Fitting a Nanobody to a Bacterial KH Domain

The target is a KH domain-containing protein from a bacterium of the genus Granulicella.

Target sequence: MEHSKDIADAITTLIKLMVDHPEGVRVECVPITDGSSLRISVDAADIGKVIGKQGRTARSLRILVTAMGMASKQRISLDIQE

Starting nanobody, numbered straight along the chain: QVQLQESGGGVVGPGGSLRLACAFSGRGFRFIIIAWFRQTPGEERDFVAAILLRGDPSSYGDFVEGRFTITRDNAKNTVNLQMNFLKPEDTADYYCAAPAKDPDGGISAYWGQGTQVTVSS

This is the structural model for those sequences.
Amino acid sequence: MEHSKDIADAITTLIKLMVDHPEGVRVECVPITDGSSLRISVDAADIGKVIGKQGRTARSLRILVTAMGMASKQRISLDIQE
Amino acid sequence: QVQLQESGGGVVGPGGSLRLACAFSGRGFRFIIIAWFRQTPGEERDFVAAILLRGDPSSYGDFVEGRFTITRDNAKNTVNLQMNFLKPEDTADYYCAAPAKDPDGGISAYWGQGTQVTVSS
């Protein structure tokens, strides 16, 4: 069973690979009921790369994070901040 | 050491199909996600699909909905991307990537070398 920090680090690593300014990627893990909310921000120049056309990329990442949480019996959500 | 190796790329006409595979290995590493990305020169890198290698239940990334299907073969340590109804816009280098937990407990990113998919009209 994956710890929430491992999930956070895995998603953060993927986002850093997607962007031009990986040093601008910031993550905050905020406790919520039975889990965590991962608040991730990126450099303003990179926000389009994380959101994607019509928000498709962000939606897929959120689905993936939720599924990782469910597999670990944790409630985990992804919040991409603009 | 971690190795990710893509295969299955090629040239196909519009409406055709290709099946990509990502073979992954790394003694002492724990793979969490295998993801597919694609990129053309000068374009944004697109997230294509992801699959969890551990956990219950398994899941898909929403991006593969409709035309692409991601699956895993635990016996062969491979993840496959079935691509149907291909369009010229799908032409790109396709990469598999993995965040993996190394033996020291850190998580690092690993990429394959890529496989080219060309859909010509």

Nothing here was measured: the structures are computed, and each effect on binding was judged in silico from a model's own score for the interface.

1. Position 30 lies in CDR1 of the binder. Would the variant with glutamine in place of Arg30 bind the target weaker than the working design, or stronger?

Prediction: Stronger, most likely, by a clear margin, so Gln30 is carried forward. Arg30 forms salt bridges with the target's Glu2 and Asp6. Gln30 has no charge and keeps no lasting contact there, while the binder's neighboring Ile33 now packs against the target's Leu14. The contacts explain the gain only in part; perhaps the new greasy packing is worth more than the charge pairs it replaces.

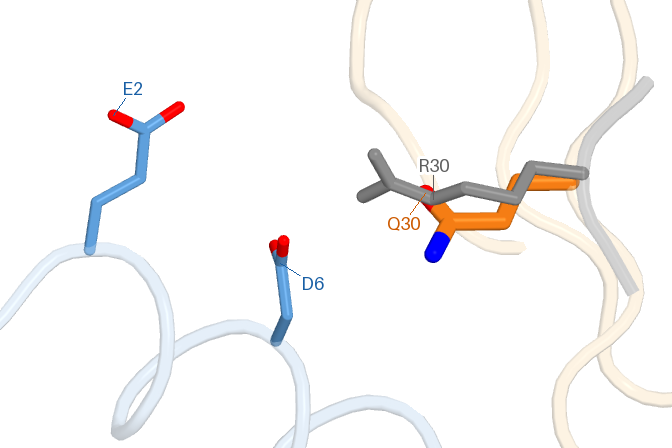
Close-up of glutamine in place of Arg30, with the old side chain in gray, the new one in orange and the target's Glu2 and Asp6 in blue. Each close-up shows one of several predicted models, with close polar atoms joined by dashes; the description keeps to bonds found in a majority of the models.

2. Two swaps come together: glutamate in place of Ala35 in CDR1, and threonine in place of Ile51 in CDR2. Is there reason to worry that they might wreck binding?

Prediction: Yes, binding is expected to worsen greatly, and the working design stays as it was. In that design Ala35 only grazes the target's Leu14, and Ile51 only grazes Leu64. With both swaps made, the model no longer settles on a docked arrangement it trusts, so there are no new contacts to read. Glu35 brings charge and Thr51 brings polarity close to greasy target residues, which may be the trouble, but the pair can't be separated here.

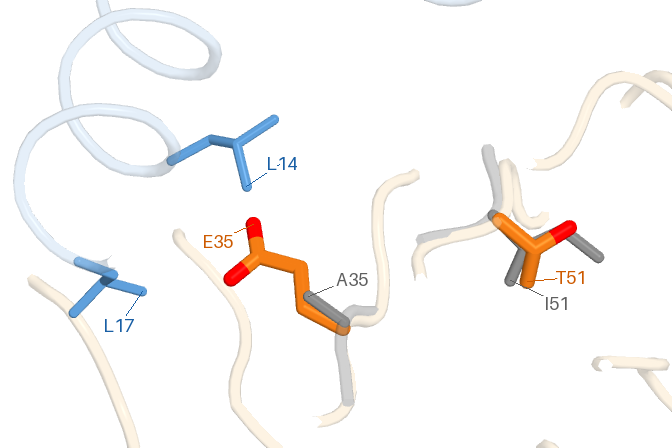
Close-up of glutamate in place of Ala35 and threonine in place of Ile51, with the target's Leu14 and Leu17.

3. If proline took the place of Ala100, in CDR3, would binding to the target suffer?

Prediction: Yes, binding would suffer badly, and the swap is dropped. Ala100 has no lasting contact with the target, and Pro100 merely grazes Thr13. The changes lie elsewhere on the binder: Ile33 and Pro99 both lose their packing on the target's Leu14, and Phe47 loses Thr57. New contacts, such as a hydrogen bond from Ser59 to the target's Ser60, don't make up for this. Proline is stiffer than alanine, so it may hold CDR3 in a less suitable shape.

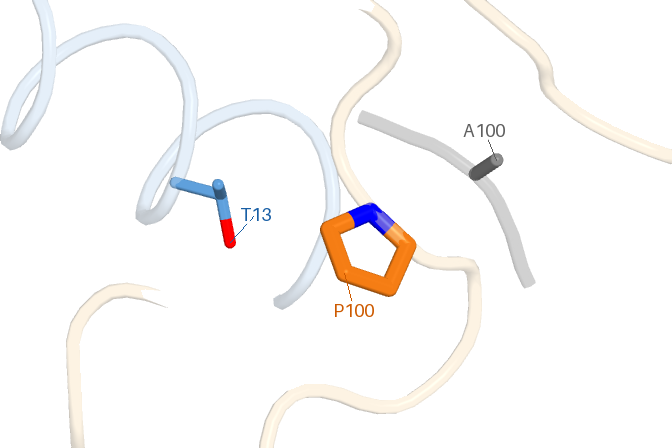
Close-up of proline in place of Ala100, with the target's Thr13.

4. Position 55 is in CDR2. Would the variant with serine in place of Gly55 bind the target weaker than the working design, or stronger?

Prediction: Probably neither; the two come out roughly equal, and Gly55 stays. Glycine has no side chain to offer and makes no lasting contact. Ser55 just brushes the target's Ala71, while the binder's Ile33 picks up packing on Leu64. A small polar side chain touching a small greasy one likely has little to give.

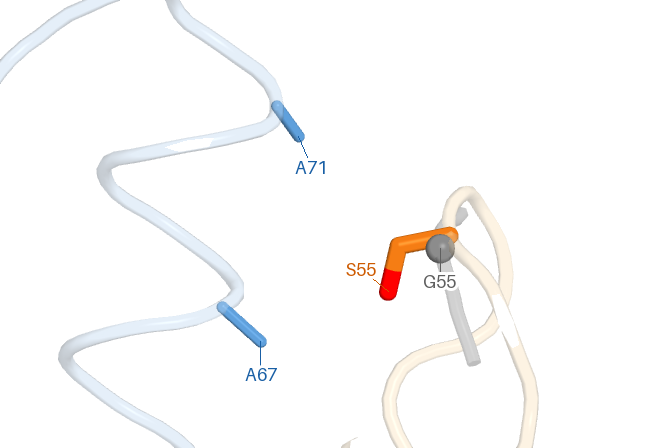
Close-up of serine in place of Gly55, with the target's Ala67 and Ala71.

5. Position 99 is in CDR3. Is there reason to worry that glycine in place of Pro99 might wreck binding?

Prediction: Yes, binding is expected to fall steeply, and Pro99 is kept. Pro99 packs against the target's Ala10, Thr13 and Leu14, and Gly99 holds on to none of them. Elsewhere on the binder, Phe47 loses Met18 and Thr57, and Leu52 loses Ala67. Arg54 gains a hydrogen bond to the target's His3, and Asp62 gains packing on Arg56, without rescuing the variant. The likely reason is size: glycine has no side chain to cover this greasy patch.

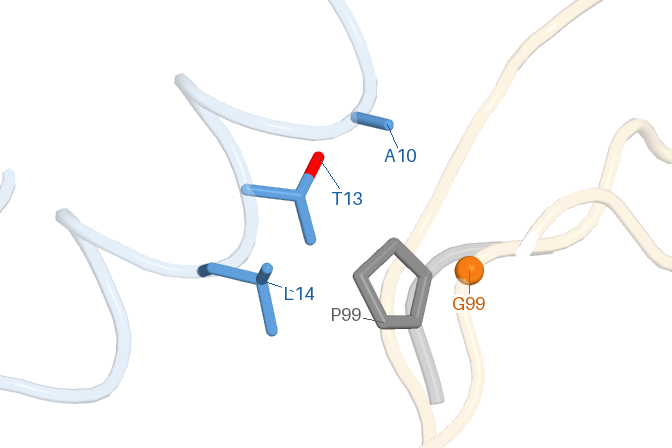
Close-up of glycine in place of Pro99, with the target's Ala10, Thr13 and Leu14.

6. Two larger side chains are tried at once: methionine in place of Ile32 in CDR1, and phenylalanine in place of Leu52 in CDR2. If both swaps were made, would binding to the target suffer?

Prediction: No, it would hold about steady, and neither swap is carried forward. Ile32 packs on the target's Ala10; Met32 reaches Glu2 and Met68 as well. Leu52 packs on Ala67 and Met68; Phe52 adds Leu64 and Ala71. Against these gains, the binder's Pro99 loses its packing on Leu14. More contact doesn't bring a better prediction here, perhaps because the patch is already well covered by greasy side chains.

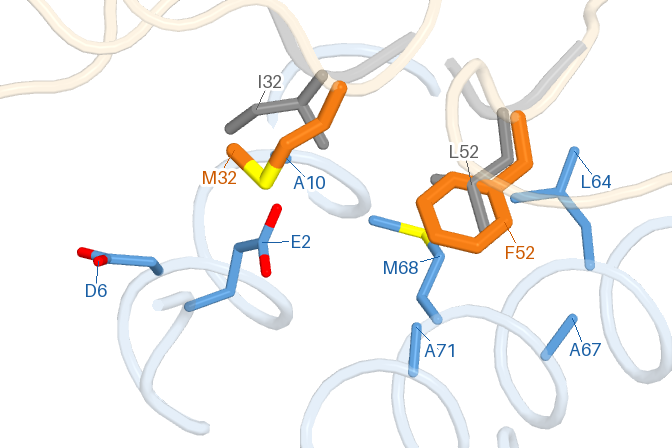
Close-up of phenylalanine in place of Leu52 and methionine in place of Ile32, with the target's Glu2, Asp6, Ala10, Leu64, Ala67, Met68 and Ala71.

7. The next pair joins CDR2 and CDR3: alanine in place of Pro57, and arginine in place of Asp102. Would this variant bind the target weaker than the working design, or stronger?

Prediction: Stronger, most likely, by a clear margin, so Ala57 and Arg102 both join the working design. Pro57 packs on the target's Ile63 and Ala67, whereas the smaller Ala57 packs on Leu64. Neither Asp102 nor Arg102 has a lasting contact with the target. Elsewhere, Leu52 gains Leu64 and Phe47 loses Thr57. These contacts don't say where the gain comes from, and since the swaps arrive together, neither can be given the credit.

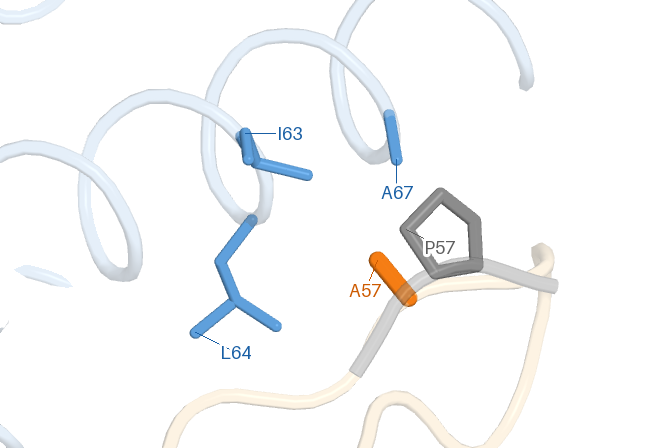
Close-up of alanine in place of Pro57, with the target's Ile63, Leu64 and Ala67.

8. Serine in place of Gly55 comes up again, this time beside Ala57 and Arg102. Is there reason to worry that it might wreck binding?

Prediction: Yes, binding is expected to worsen greatly, and Gly55 stays. Gly55 again has no lasting contact, and Ser55 only skims the target's Ala67. Nothing in the contacts explains so large a drop, especially as the same swap made almost no difference in the earlier background. The safest reading is that the effect of Ser55 depends on its surroundings, or that the prediction itself is unsteady at this position.

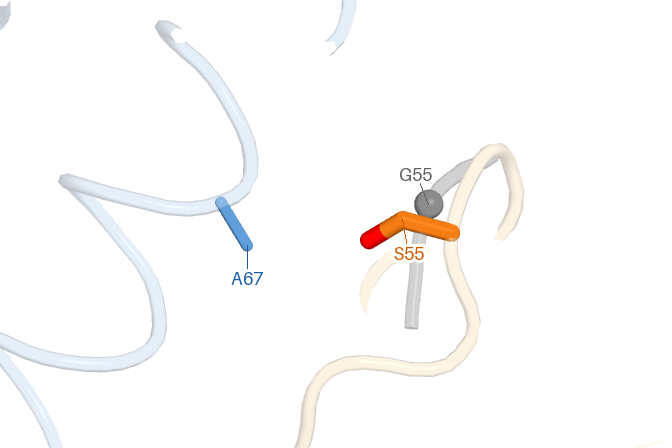
Close-up of serine in place of Gly55 in the updated design, with the target's Ala67.

9. Position 109 sits near the end of CDR3. If asparagine took the place of Ala109, would binding to the target suffer?

Prediction: No, it would hold about steady, and Ala109 is kept. Both Ala109 and Asn109 pack on the target's Leu17. The variant loses some contacts nearby: the binder's Ile33 lets go of Met68, and Ile107 lets go of Asp6 and Ala10. Asparagine is larger and more polar than alanine, but its polar group finds no partner on the target, which may be why the swap brings no benefit.

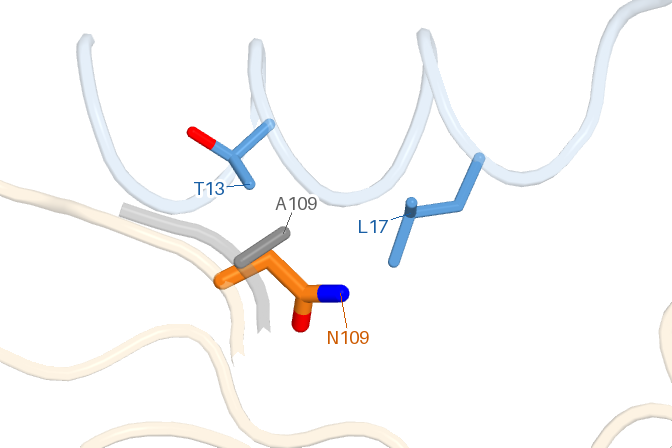
Close-up of asparagine in place of Ala109, with the target's Thr13 and Leu17.

10. Two CDR3 swaps come together: proline in place of Ile107, and leucine in place of Ala109. Would this variant bind the target weaker than the working design, or stronger?

Prediction: Weaker, most likely, and by a wide margin, so both swaps are dropped. Ile107 packs on the target's Asp6, Asp9 and Ala10, and Pro107 keeps none of that. Leu109 still packs on Leu17, as Ala109 does. The binder's Glu44 also loses its salt bridge with the target's Lys49. The lost packing at 107 is a plausible cause, but the bulkier Leu109 could share the blame.

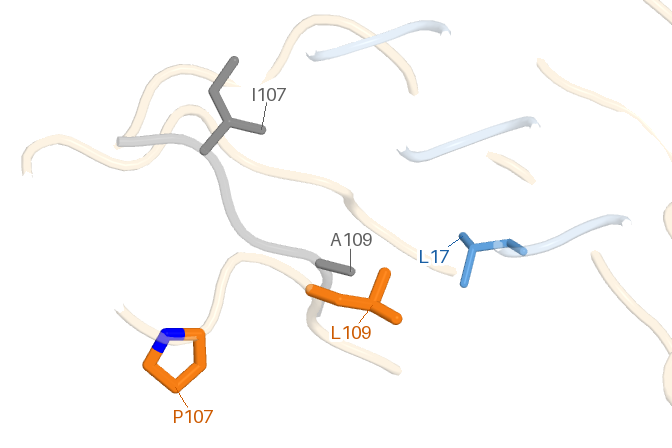
Close-up of proline in place of Ile107 and leucine in place of Ala109, with the old binder laid onto the new pose and the target's Leu17 drawn.

11. Back in CDR1, is there reason to worry that valine in place of Ala35 might wreck binding?

Prediction: Yes, binding is expected to worsen greatly, and Ala35 stays. Ala35 only grazes the target's Leu14, while Val35 packs properly against it. Yet the binder's Ile33 loses its packing on Ala10, and the overall prediction drops sharply. Valine is greasy, so polarity is not the obvious problem; its extra size may be more than this spot can take.

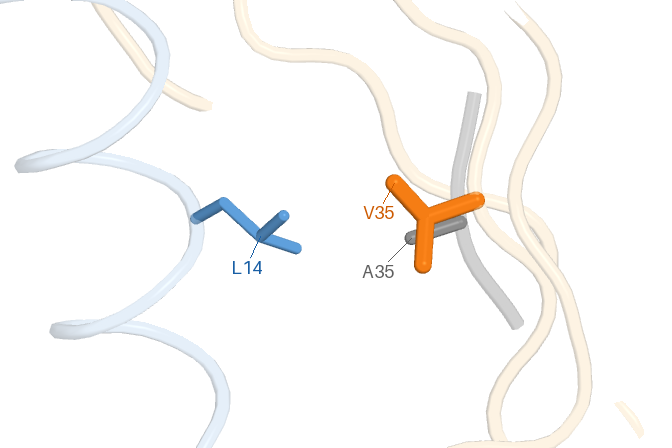
Close-up of valine in place of Ala35, with the target's Leu14.

12. If isoleucine took the place of Pro99, in CDR3, would binding to the target suffer?

Prediction: No, binding would actually improve, and clearly, so Ile99 joins the working design. Pro99 packs here on the target's Thr13 and Leu14; Ile99 covers those two and adds Ala10 and Leu17. There is a price, as the binder's Ile33 loses Ala10 and Ile107 loses both Asp6 and Ala10. The likely reason for the net gain is that isoleucine is a larger greasy side chain, well matched to a mostly greasy patch.

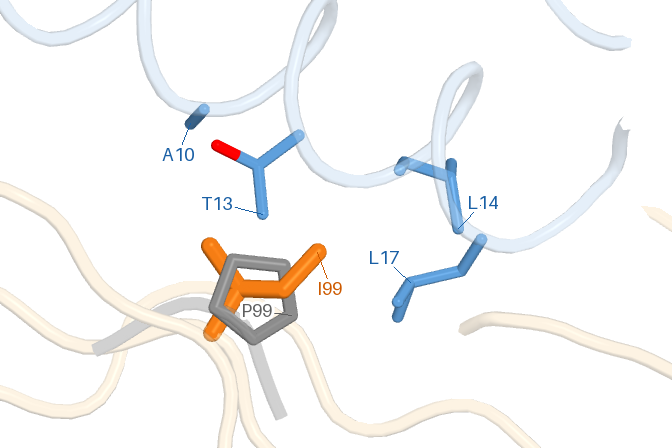
Close-up of isoleucine in place of Pro99, with the target's Ala10, Thr13, Leu14 and Leu17.

13. Two alanines are enlarged together: tryptophan in place of Ala57 in CDR2, and isoleucine in place of Ala97 at the start of CDR3. Would this variant bind the target weaker than the working design, or stronger?

Prediction: Probably neither; the two come out roughly equal, and both alanines stay. Ala57 packs on the target's Leu64. Trp57 keeps that, adds packing on Ser60 and Ile63, and makes hydrogen bonds to both the side chain and the backbone of Ser60. Ile97 only skims Leu17, just as Ala97 does. Meanwhile the binder's Leu52 loses Ala67, Ser59 loses its packing on Ser60 and Ala109 loses Leu17, so the gains may simply be offset.

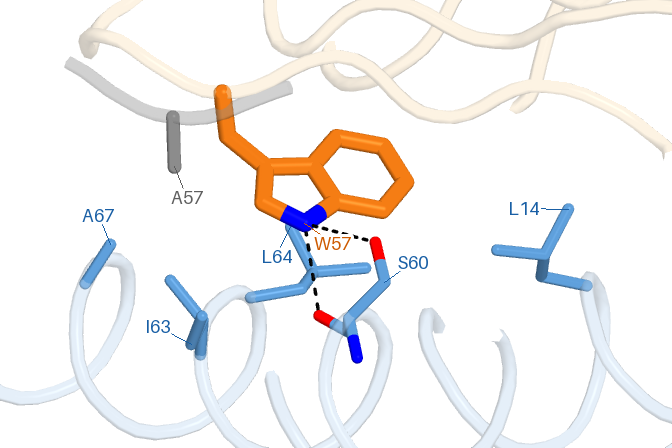
Close-up of tryptophan in place of Ala57, with the target's Leu14, Ser60, Ile63, Leu64 and Ala67.

14. Is there reason to worry that methionine in place of Ile34, in CDR1, might wreck binding?

Prediction: No, it seems to leave binding about where it was, and Ile34 is kept. Neither Ile34 nor Met34 has a lasting contact with the target. The one change is next door, where the binder's Ile33 now packs on the target's Ala10. Exchanging one greasy side chain for another of similar size, away from the target, plausibly matters little.

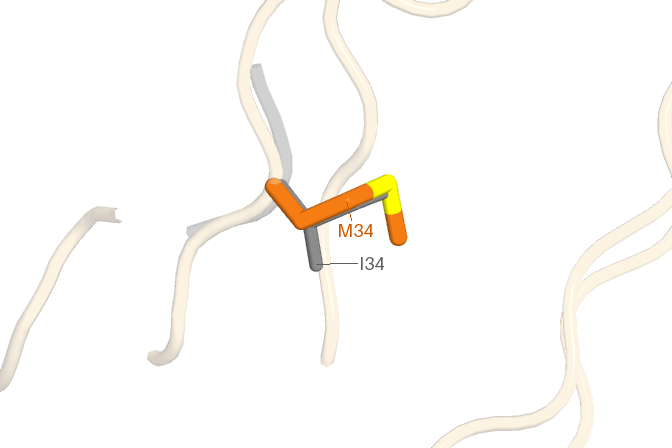
Close-up of methionine in place of Ile34, where no target residue is close enough to be drawn.

15. If lysine took the place of Leu52, in CDR2, would binding to the target suffer?

Prediction: Yes, binding would suffer, clearly though not drastically, and Leu52 stays. Both Leu52 and Lys52 pack on the target's Leu64, Ala67 and Met68. Two polar contacts vanish elsewhere: the binder's Glu44 loses its salt bridge with Lys49, and the side chain of Arg45 loses its hydrogen bond to the backbone of Leu17. The likely reason is charge, since lysine's positive end is poorly suited to greasy surroundings.

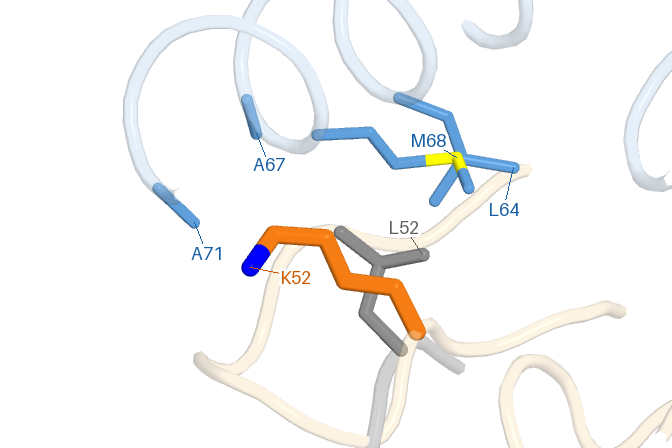
Close-up of lysine in place of Leu52, with the target's Leu64, Ala67, Met68 and Ala71.

16. The next pair is leucine in place of Ile32 in CDR1 and tryptophan in place of Ile99 in CDR3. Would this variant bind the target weaker than the working design, or stronger?

Prediction: Weaker, most likely, and by a wide margin, so both isoleucines stay. In the working design Ile32 packs on the target's Ala10, and Ile99 packs on Ala10, Thr13, Leu14 and Leu17. With the two swaps, the model finds no docking it can stand behind, so the new contacts are unknown. Tryptophan's bulk may be too much for the space that isoleucine fills, though Leu32 can't be cleared of blame.

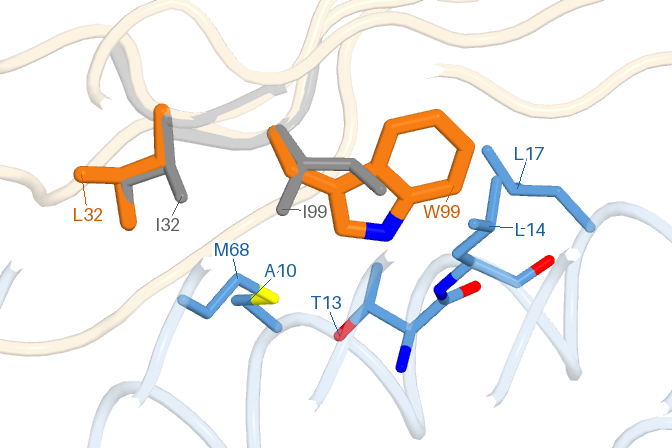
Close-up of tryptophan in place of Ile99 and leucine in place of Ile32, with the variant laid onto the earlier design's pose and the target's Ala10, Thr13, Leu14, Leu17 and Met68 drawn.

17. Is there reason to worry that proline in place of Gly55, in CDR2, might wreck binding?

Prediction: No, it seems to leave binding about where it was, and Gly55 is kept. Gly55 only brushes the target's Ala71, while Pro55 packs against it. That extra contact is with a single small residue, which may be why it earns so little.

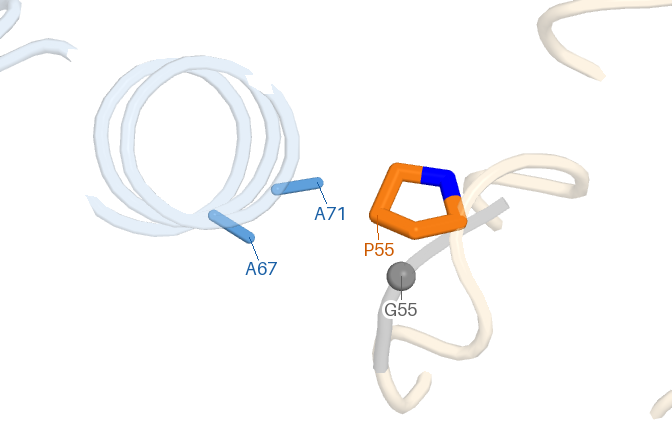
Close-up of proline in place of Gly55, with the target's Ala67 and Ala71.

The best design overall is therefore the one carrying Gln30, Ala57, Ile99 and Arg102. It is predicted to bind far better than the starting nanobody, and the model is confident of its interface.

Final design: QVQLQESGGGVVGPGGSLRLACAFSGRGFQFIIIAWFRQTPGEERDFVAAILLRGDASSYGDFVEGRFTITRDNAKNTVNLQMNFLKPEDTADYYCAAIAKRPDGGISAYWGQGTQVTVSS

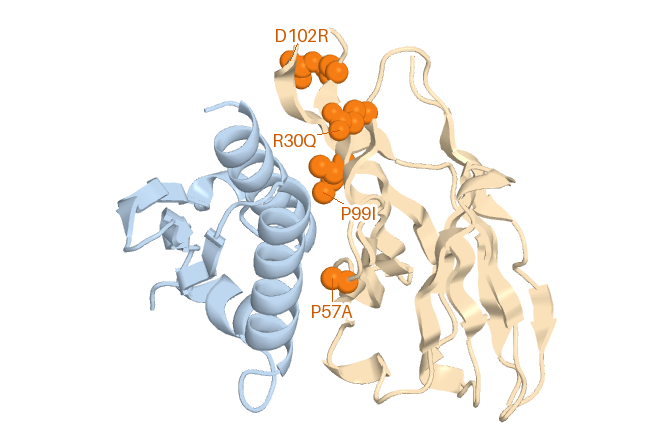
The whole final complex, with the target in pale blue, the binder in pale orange and the side chains that differ from the start shown as orange spheres.

What does this target want from a binder? The predictions favor a greasy surface laid against the target's helices, around Ala10, Leu14, Leu17, Leu64, Ala67 and Met68. Position 99 is the clearest case: isoleucine does better than proline, and glycine does much worse. Tryptophan there is doubtful, having been tried only alongside Leu32. Position 52 favors an uncharged, greasy side chain; lysine weakens the prediction, and phenylalanine, tried with Met32, brings no gain. Position 35 favors staying as small as alanine, since valine alone is costly. Position 107 probably wants its isoleucine, though proline was tested there only together with Leu109.

In the final model, polar contacts frame this greasy center: the binder's Lys101 pairs with Asp6, Glu44 pairs with Lys49, and the side chains of Arg45 and Asp62 hydrogen-bond to the backbone of Leu17 and Lys53. None of these four was varied, so their worth is untested. The swap at Arg30 suggests that a salt bridge isn't always worth keeping.

The predictions also advise against proline at position 100, even though the residue there hardly meets the target. Position 55 offers no gain with serine or proline, and serine is risky. The benefit of Ala57 and Arg102 is known only for the pair.